# Side-chain swaps in a minibinder against nucleoid-associated protein H0W05_06440

The binder covers an extended, largely helical surface of the nucleoid-associated protein H0W05_06440 from the Terrabacteria group. This surface comprises an N-terminal helix rich in methionine and glutamine, a short central loop, and helices and loops toward the C-terminus. The binder is a 74-residue minibinder with two helices joined by a loop. All structures and binding outcomes described here are computed by a predictive model, and none is measured.

Target sequence: MPKQPNVNQMLKQVQQMQADMMKAQEELNAEVVEASAGGGMVTVKVSGGLEVREVVIDPQAVDPEDLELLQDMVLAATNEAIRSAQELASKRMSAASGGLDQLTGPGGPLGGLGLPGA

Starting binder sequence: SINRMARRFRRYQRRANRELNRRRDRLTRAVDAAGDPTDEQDDAQSAELIAIIELIIDAEDALDALVASPDDLN

Predicted complex (target, then binder):
Amino acid sequence: MPKQPNVNQMLKQVQQMQADMMKAQEELNAEVVEASAGGGMVTVKVSGGLEVREVVIDPQAVDPEDLELLQDMVLAATNEAIRSAQELASKRMSAASGGLDQLTGPGGPLGGLGLPGA
Amino acid sequence: SINRMARRFRRYQRRANRELNRRRDRLTRAVDAAGDPTDEQDDAQSAELIAIIELIIDAEDALDALVASPDDLN
Repeated sequence: MPKQPNVNQMLKQVQQMQADMMKAQEELNAEVVEASAGGGMVTVKVSGGLEVREVVIDPQAVDPEDLELLQDMVLAATNEAIRSAQELASKRMSAASGGLDQLTGPGGPLGGLGLPGA
Repeated sequence: SINRMARRFRRYQRRANRELNRRRDRLTRAVDAAGDPTDEQDDAQSAELIAIIELIIDAEDALDALVASPDDLN
């Protein structure tokens, strides 16, 4: 009795999706987002792989009598750069895994199996 | 620290990718070896495919949770 050829076909689709996700991750690791604070006095650059790559501080941002202000600017720029990188990574990985909706969504071969769809 | 959190997330990703690769390779070999599978083999292959898909979904959910943690994106 012939068995579902669909497992083999779905496996190939999953393999392609994994390849796409791997490629997206490699591209993310090479992409850099940046954020600034203090009107540009501090700029932080973070990769899509969520690694801080560069901190640029304008010498005018440095007041030895008020290091707390510099610390606040670095903190603000760093947190915003990381948040932006996380958002970029989430969007790119979601786009690369879009074939998953075709497999698990309504009308797909795995639709109705109770797998996450939201 | 911030880079420690990123390193922890990357380690999680590497572990998840290794598990996915291992399961995918095993399923590929099982499908190729079976050729025309019995009902029992087909059930096992389908279950393994679902497990692979669940791992992919879990990895994506972990990344989305990282984005949402702080929920201050509003």

Each step applies one or more swaps to the reference, the best binder so far, which is initially the starting design.

Step 1. D39Y sharply reduces predicted binding. Binder D39, early in helix 2, has no stable contact with the target, and the variant cannot be placed on the target reliably. The contacts do not explain the loss, although an aspartate near the start of a helix may help stabilize the binder's own fold. The swap is dropped.

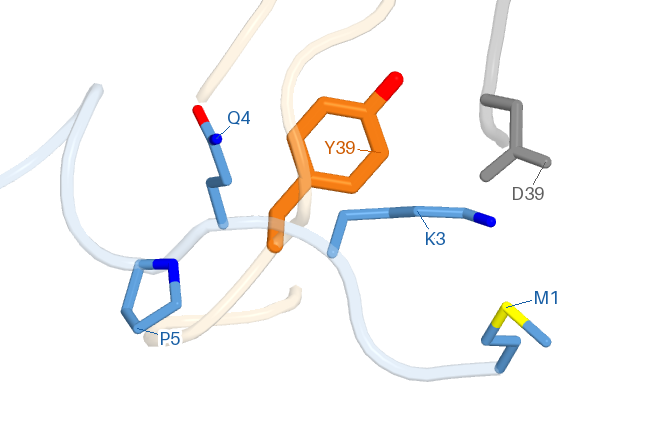
D39Y superimposed on the reference pose near target M1, K3, Q4 and P5, with the old side chain gray, the new one orange and target residues blue. In every panel, a dashed line is a polar contact in that particular model; the text follows the consensus of the predictions, so the two can differ.

Step 2. F9I/P37L scores far below the reference and is set aside. Binder F9 in helix 1 rests against target L50, while binder P37 in the loop has no lasting partner. The variant's binding mode is uncertain. Either the loss of the aromatic ring or a loosening of the loop could be responsible.

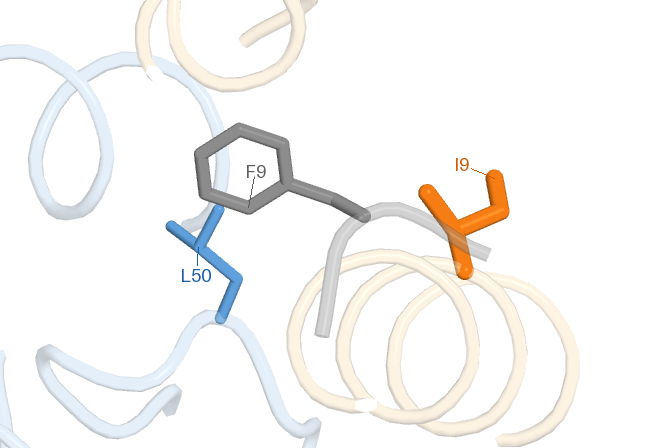
F9I beside target L50, with the variant overlaid on the reference pose.

Step 3. P37E/Q45I is expected to reduce affinity greatly. Binder Q45 in helix 2 only grazes target V7, and again no dependable complex emerges. Both variants lacking binder P37 fare poorly, which suggests a structural role for the proline, but neither tests it alone. The reference stands.

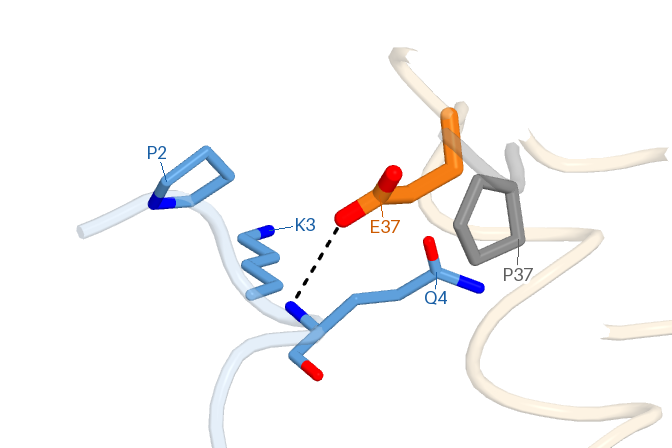
P37E with target P2, K3 and Q4.

Step 4. D36Q leaves predicted binding essentially unchanged. The loop aspartate makes marginal contact with target K3, and the glutamine has no steady partner. The negative charge appears to contribute little despite the nearby lysine, and the swap is not retained.

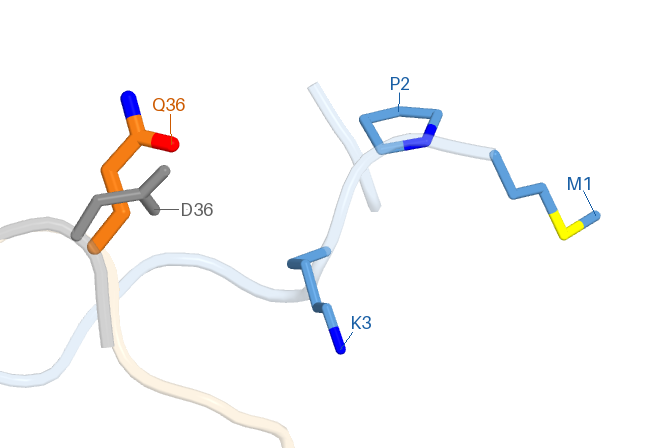
D36Q near target M1, P2 and K3.

Step 5. With R24L, predicted binding is greatly improved. Binder R24 in helix 1 lies against target Q15, whereas leucine meets both Q15 and Q18. Elsewhere, binder N17 gains a hydrogen bond to target Q18 and binder R10 a salt bridge to target E51, although contacts with target I82 and M17 lapse. A compact nonpolar side chain probably fits the glutamines' methylene groups better than a long, charged one. This variant becomes the reference.

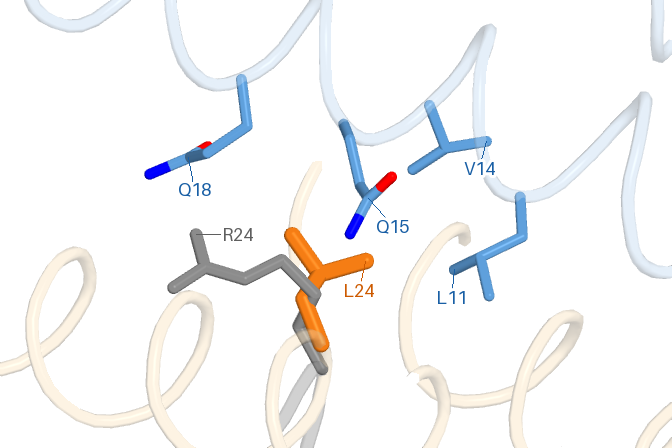
R24L among target L11, V14, Q15 and Q18.

Step 6. N17K/I53L scores far below the new reference. Binder N17 hydrogen-bonds to target Q18 and Q25 and touches M22, but lysine keeps only the M22 contact. Binder residue 53 shifts from target V14 to L115, and binder N3 loses its hold on target E51 and V52. The missing hydrogen bonds are a plausible cause, though the swaps are not separated. Neither is kept.

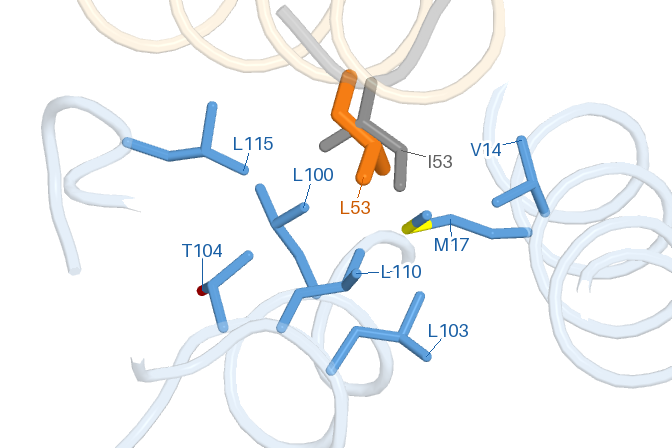
I53L with target V14, M17, L100, L103, T104, L110 and L115.

Step 7. E60L/L63F is expected to enhance affinity. In helix 2, binder E60 hydrogen-bonds to target S94 and S97. Leucine gives up those bonds and nestles among target M21, M93, S97 and A118. Binder F63 retains the contacts with target A89 and M93 but not S90, and binder R7 gains a salt bridge to target E51. This methionine-rich patch seems to suit nonpolar side chains, although the credit belongs to the pair. Both swaps enter the reference.

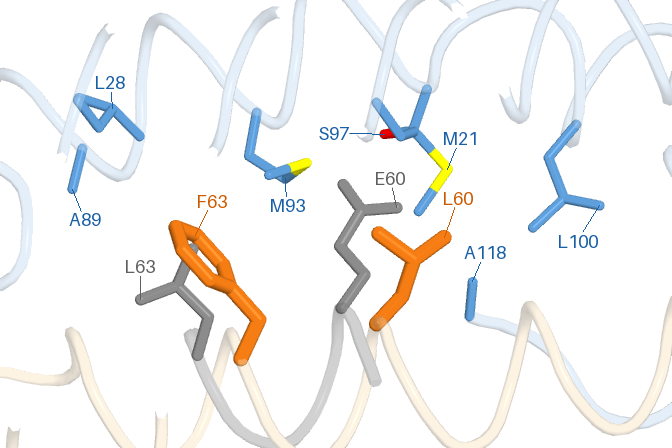
E60L/L63F with target M21, L28, A89, M93, S97, L100 and A118.

Step 8. For L24V/I56A, predicted binding is strongly reduced. Binder V24 still reaches target Q15 and Q18, but shortening binder I56 exchanges contacts with target M17 and M21 for one with L100. The binder also loses its R7 salt bridge and the bond from its N17 to target Q18. Both swaps remove nonpolar bulk, so either may leave the interface underfilled, and both are discarded.

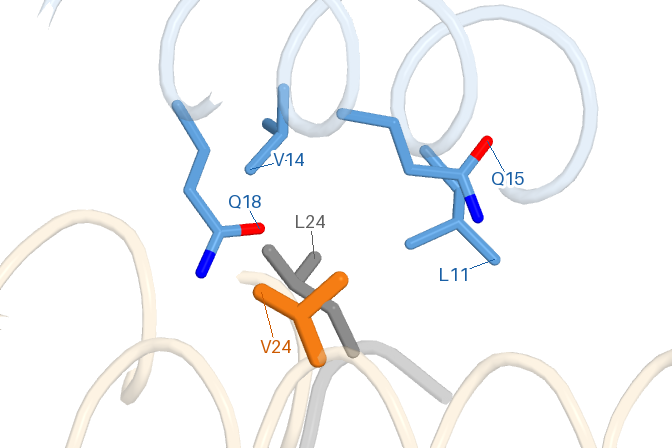
L24V among target L11, V14, Q15 and Q18.

Step 9. L20I scores level with the reference and is not adopted. Both isomers lean on target Q18 from binder helix 1, so the position of the side-chain branch appears unimportant here.

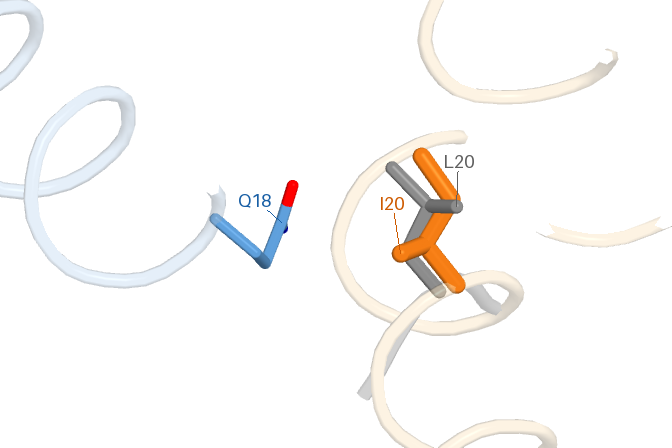
L20I beside target Q18.

Step 10. S46F/I53V has little effect on predicted binding. Binder S46 scarcely reaches target V7, whereas phenylalanine spreads across target Q4, P5, V7, M10, L110 and L113. Binder residue 53 meanwhile leaves target V14 for L110. The added contacts may be worth little, or the smaller valine may cancel a gain. The reference is unchanged.

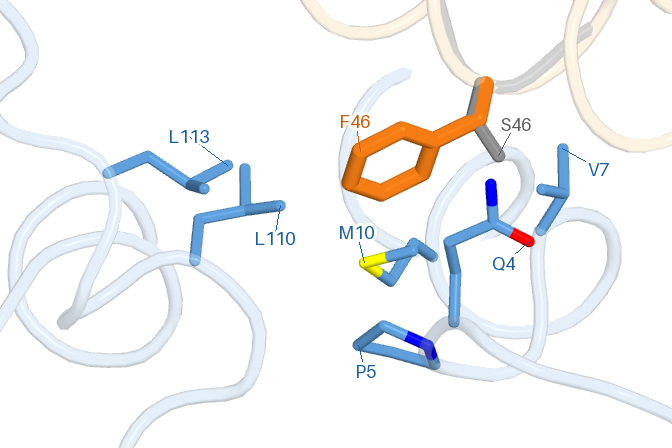
S46F with target Q4, P5, V7, M10, L110 and L113.

Step 11. N21D/D61F reduces predicted binding. Binder D21 preserves the hydrogen bond to target Q18, and binder F61 stays at the fringe, near target L100 and G117. However, the links from binder N17 to target Q18 and from binder R7 to target E51 disappear. A new charge beside the glutamine or a poorly buried ring could be the cost. Neither swap is carried forward.

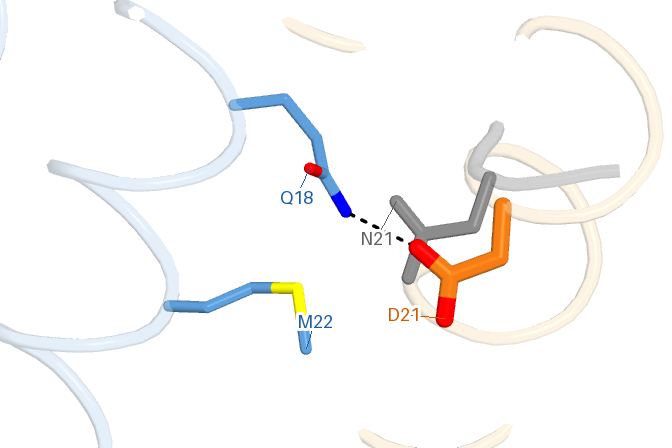
N21D with target Q18 and M22.

Step 12. V67I is expected to leave affinity about the same. Binder V67 touches target S90, while isoleucine instead meets target L50 and A89 and forms a backbone hydrogen bond to Q86. The end of helix 2 apparently accommodates either branched residue, and valine stays.

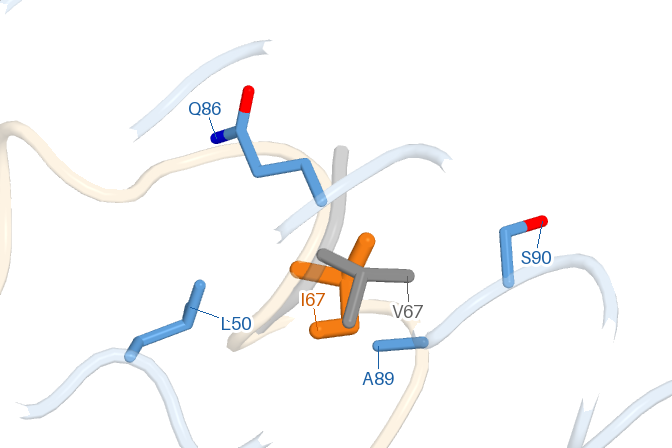
V67I among target L50, Q86, A89 and S90.

Step 13. After D61S, predicted binding is effectively unchanged. Binder D61 only brushes target G117 and A118, and serine makes no persistent contact. The aspartate remains in the reference but seems dispensable, so its removal alone is unlikely to explain step 11.

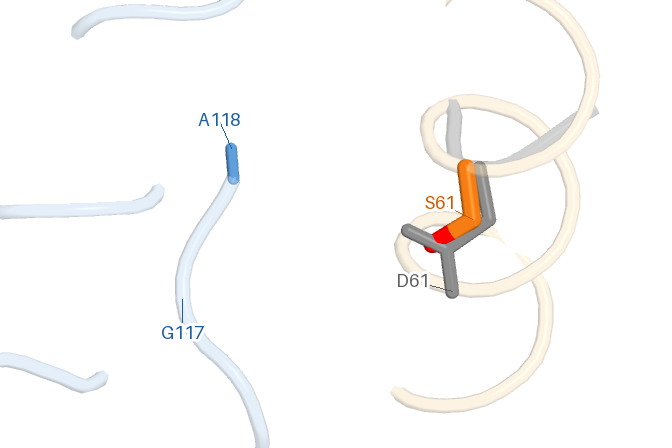
D61S near target G117 and A118.

Step 14. T28E scores on a par with the reference. Glutamate maintains the hydrogen bond that binder T28 makes to target Q15 and adds a contact with target L11, which binder L49 relinquishes. Either polar side chain appears to satisfy the glutamine, and threonine is retained.

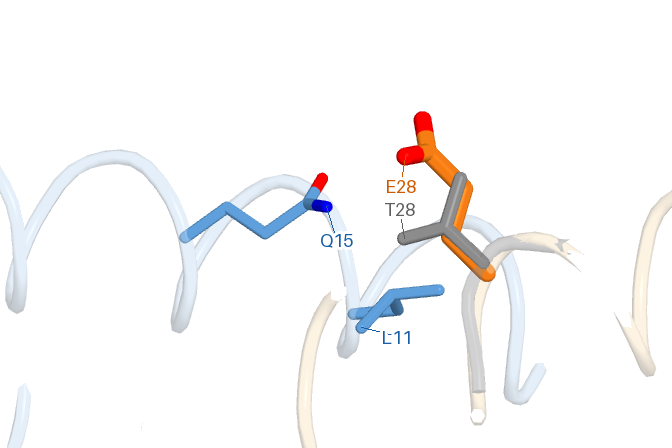
T28E with target L11 and Q15.

Step 15. L66I makes no appreciable difference to predicted binding. Binder L66 sits against target L50, and isoleucine largely withdraws from it, while a distant salt bridge forms between binder D42 and target K3. The leucine contact may be modest in value, or its loss may be offset. The swap is not kept.

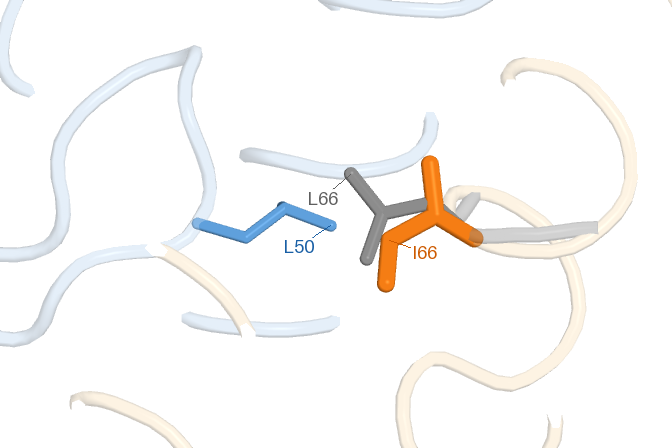
L66I beside target L50.

Step 16. With L20H, expected affinity is about unchanged. Histidine covers target Q18 as leucine does and also hydrogen-bonds to it, while binder N21 loses its own bond to that residue. This looks like an even exchange of partners, and leucine remains.

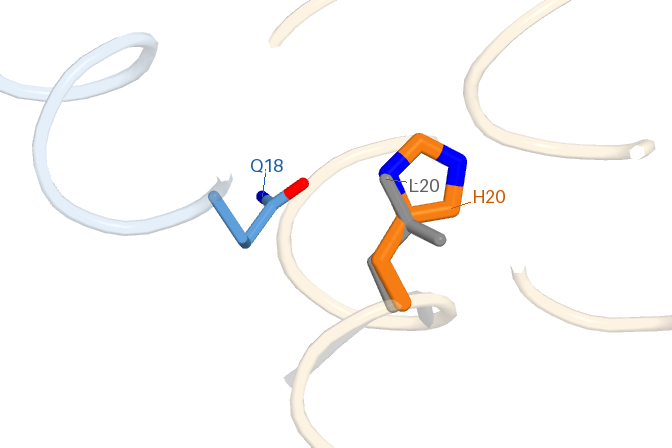
L20H next to target Q18.

Step 17. L20A scores below the reference and is dropped. Alanine hardly reaches target Q18, binder N21 loses its hydrogen bond there, and binder L60 parts from target M93. Because the histidine variant loses the same bond without penalty, reduced packing is the likelier cause.

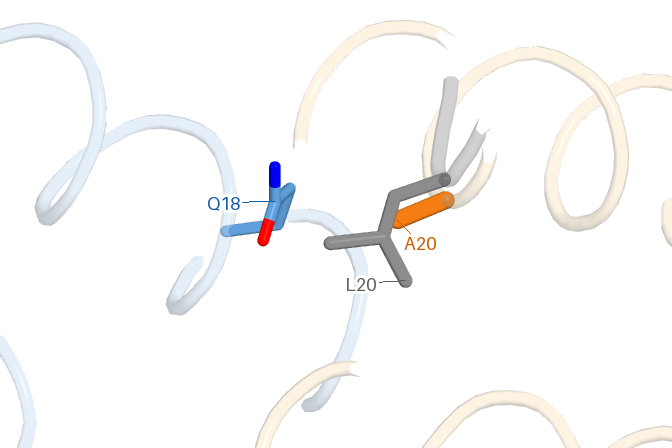
L20A with target Q18.

Step 18. L20Q/V67R is expected to reduce affinity. Binder Q20 both contacts and hydrogen-bonds to target Q18, and binder R67 stays against target S90. As with L20A, the binder loses its N21 bond and the contact between its L60 and target M93. That resemblance may implicate position 20, but the new charge at 67 could also be responsible. The reference stands.

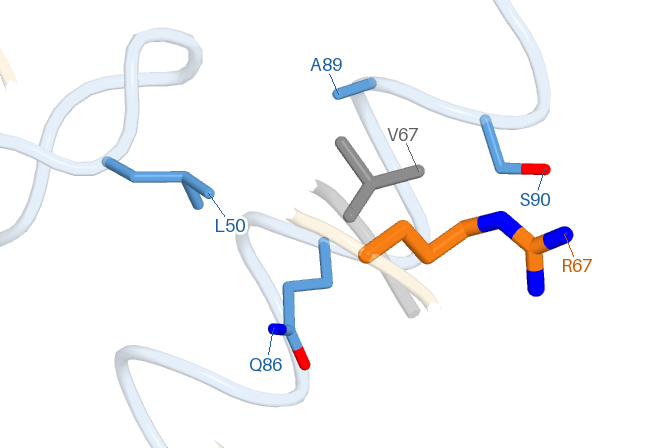
V67R among target L50, Q86, A89 and S90.

Step 19. L66Y improves predicted binding. Tyrosine keeps the contact with target L50 and adds a hydrogen bond to the backbone of target G49. Binder V67 also trades its contact with target S90 for a backbone hydrogen bond to target Q86. A similar trade brings no benefit in step 12, so the gain more likely comes from the tyrosine's ring and hydroxyl engaging the target loop. This variant becomes the reference.

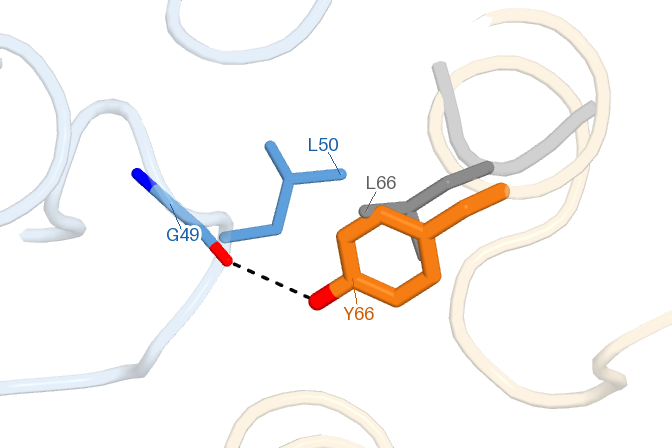
L66Y with target G49 and L50.

The highest-ranked design in the series is R24L/E60L/L63F/L66Y. It scores far above the starting design, and its interface is predicted with confidence.

Final binder sequence: SINRMARRFRRYQRRANRELNRRLDRLTRAVDAAGDPTDEQDDAQSAELIAIIELIIDALDAFDAYVASPDDLN

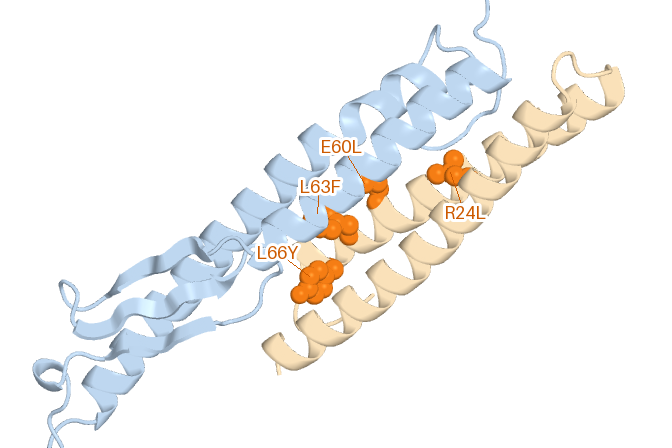
The final complex, with the target pale blue, the binder pale orange and side chains that differ from the start shown as orange spheres.

Along binder helix 1, the predictions favor a mixture of packing and hydrogen bonding against the target's glutamines. Leucine is preferred to arginine at binder position 24, facing target Q15 and Q18. Position 20 needs enough bulk to cover target Q18, which leucine, isoleucine and histidine supply and alanine does not. The best design keeps neutral asparagines at 17 and 21 and a hydrogen-bonding residue at 28, while its N3 and R10 hold the target loop at V52 and E51.

Along helix 2, the predictions favor a largely nonpolar face: binder I53 and I56 against target V14, M17 and M21, the binder pair L60 and F63 around target M93, and binder Y66 at target G49 and L50. Extra contacts from positions 46 and 67 bring no evident gain in the variants tried. Tyrosine at binder position 39 is best avoided. On the weaker evidence of paired swaps, so are new charges at 17, 21 or 67, smaller side chains at 9, 24 or 56, and replacement of the loop proline at 37.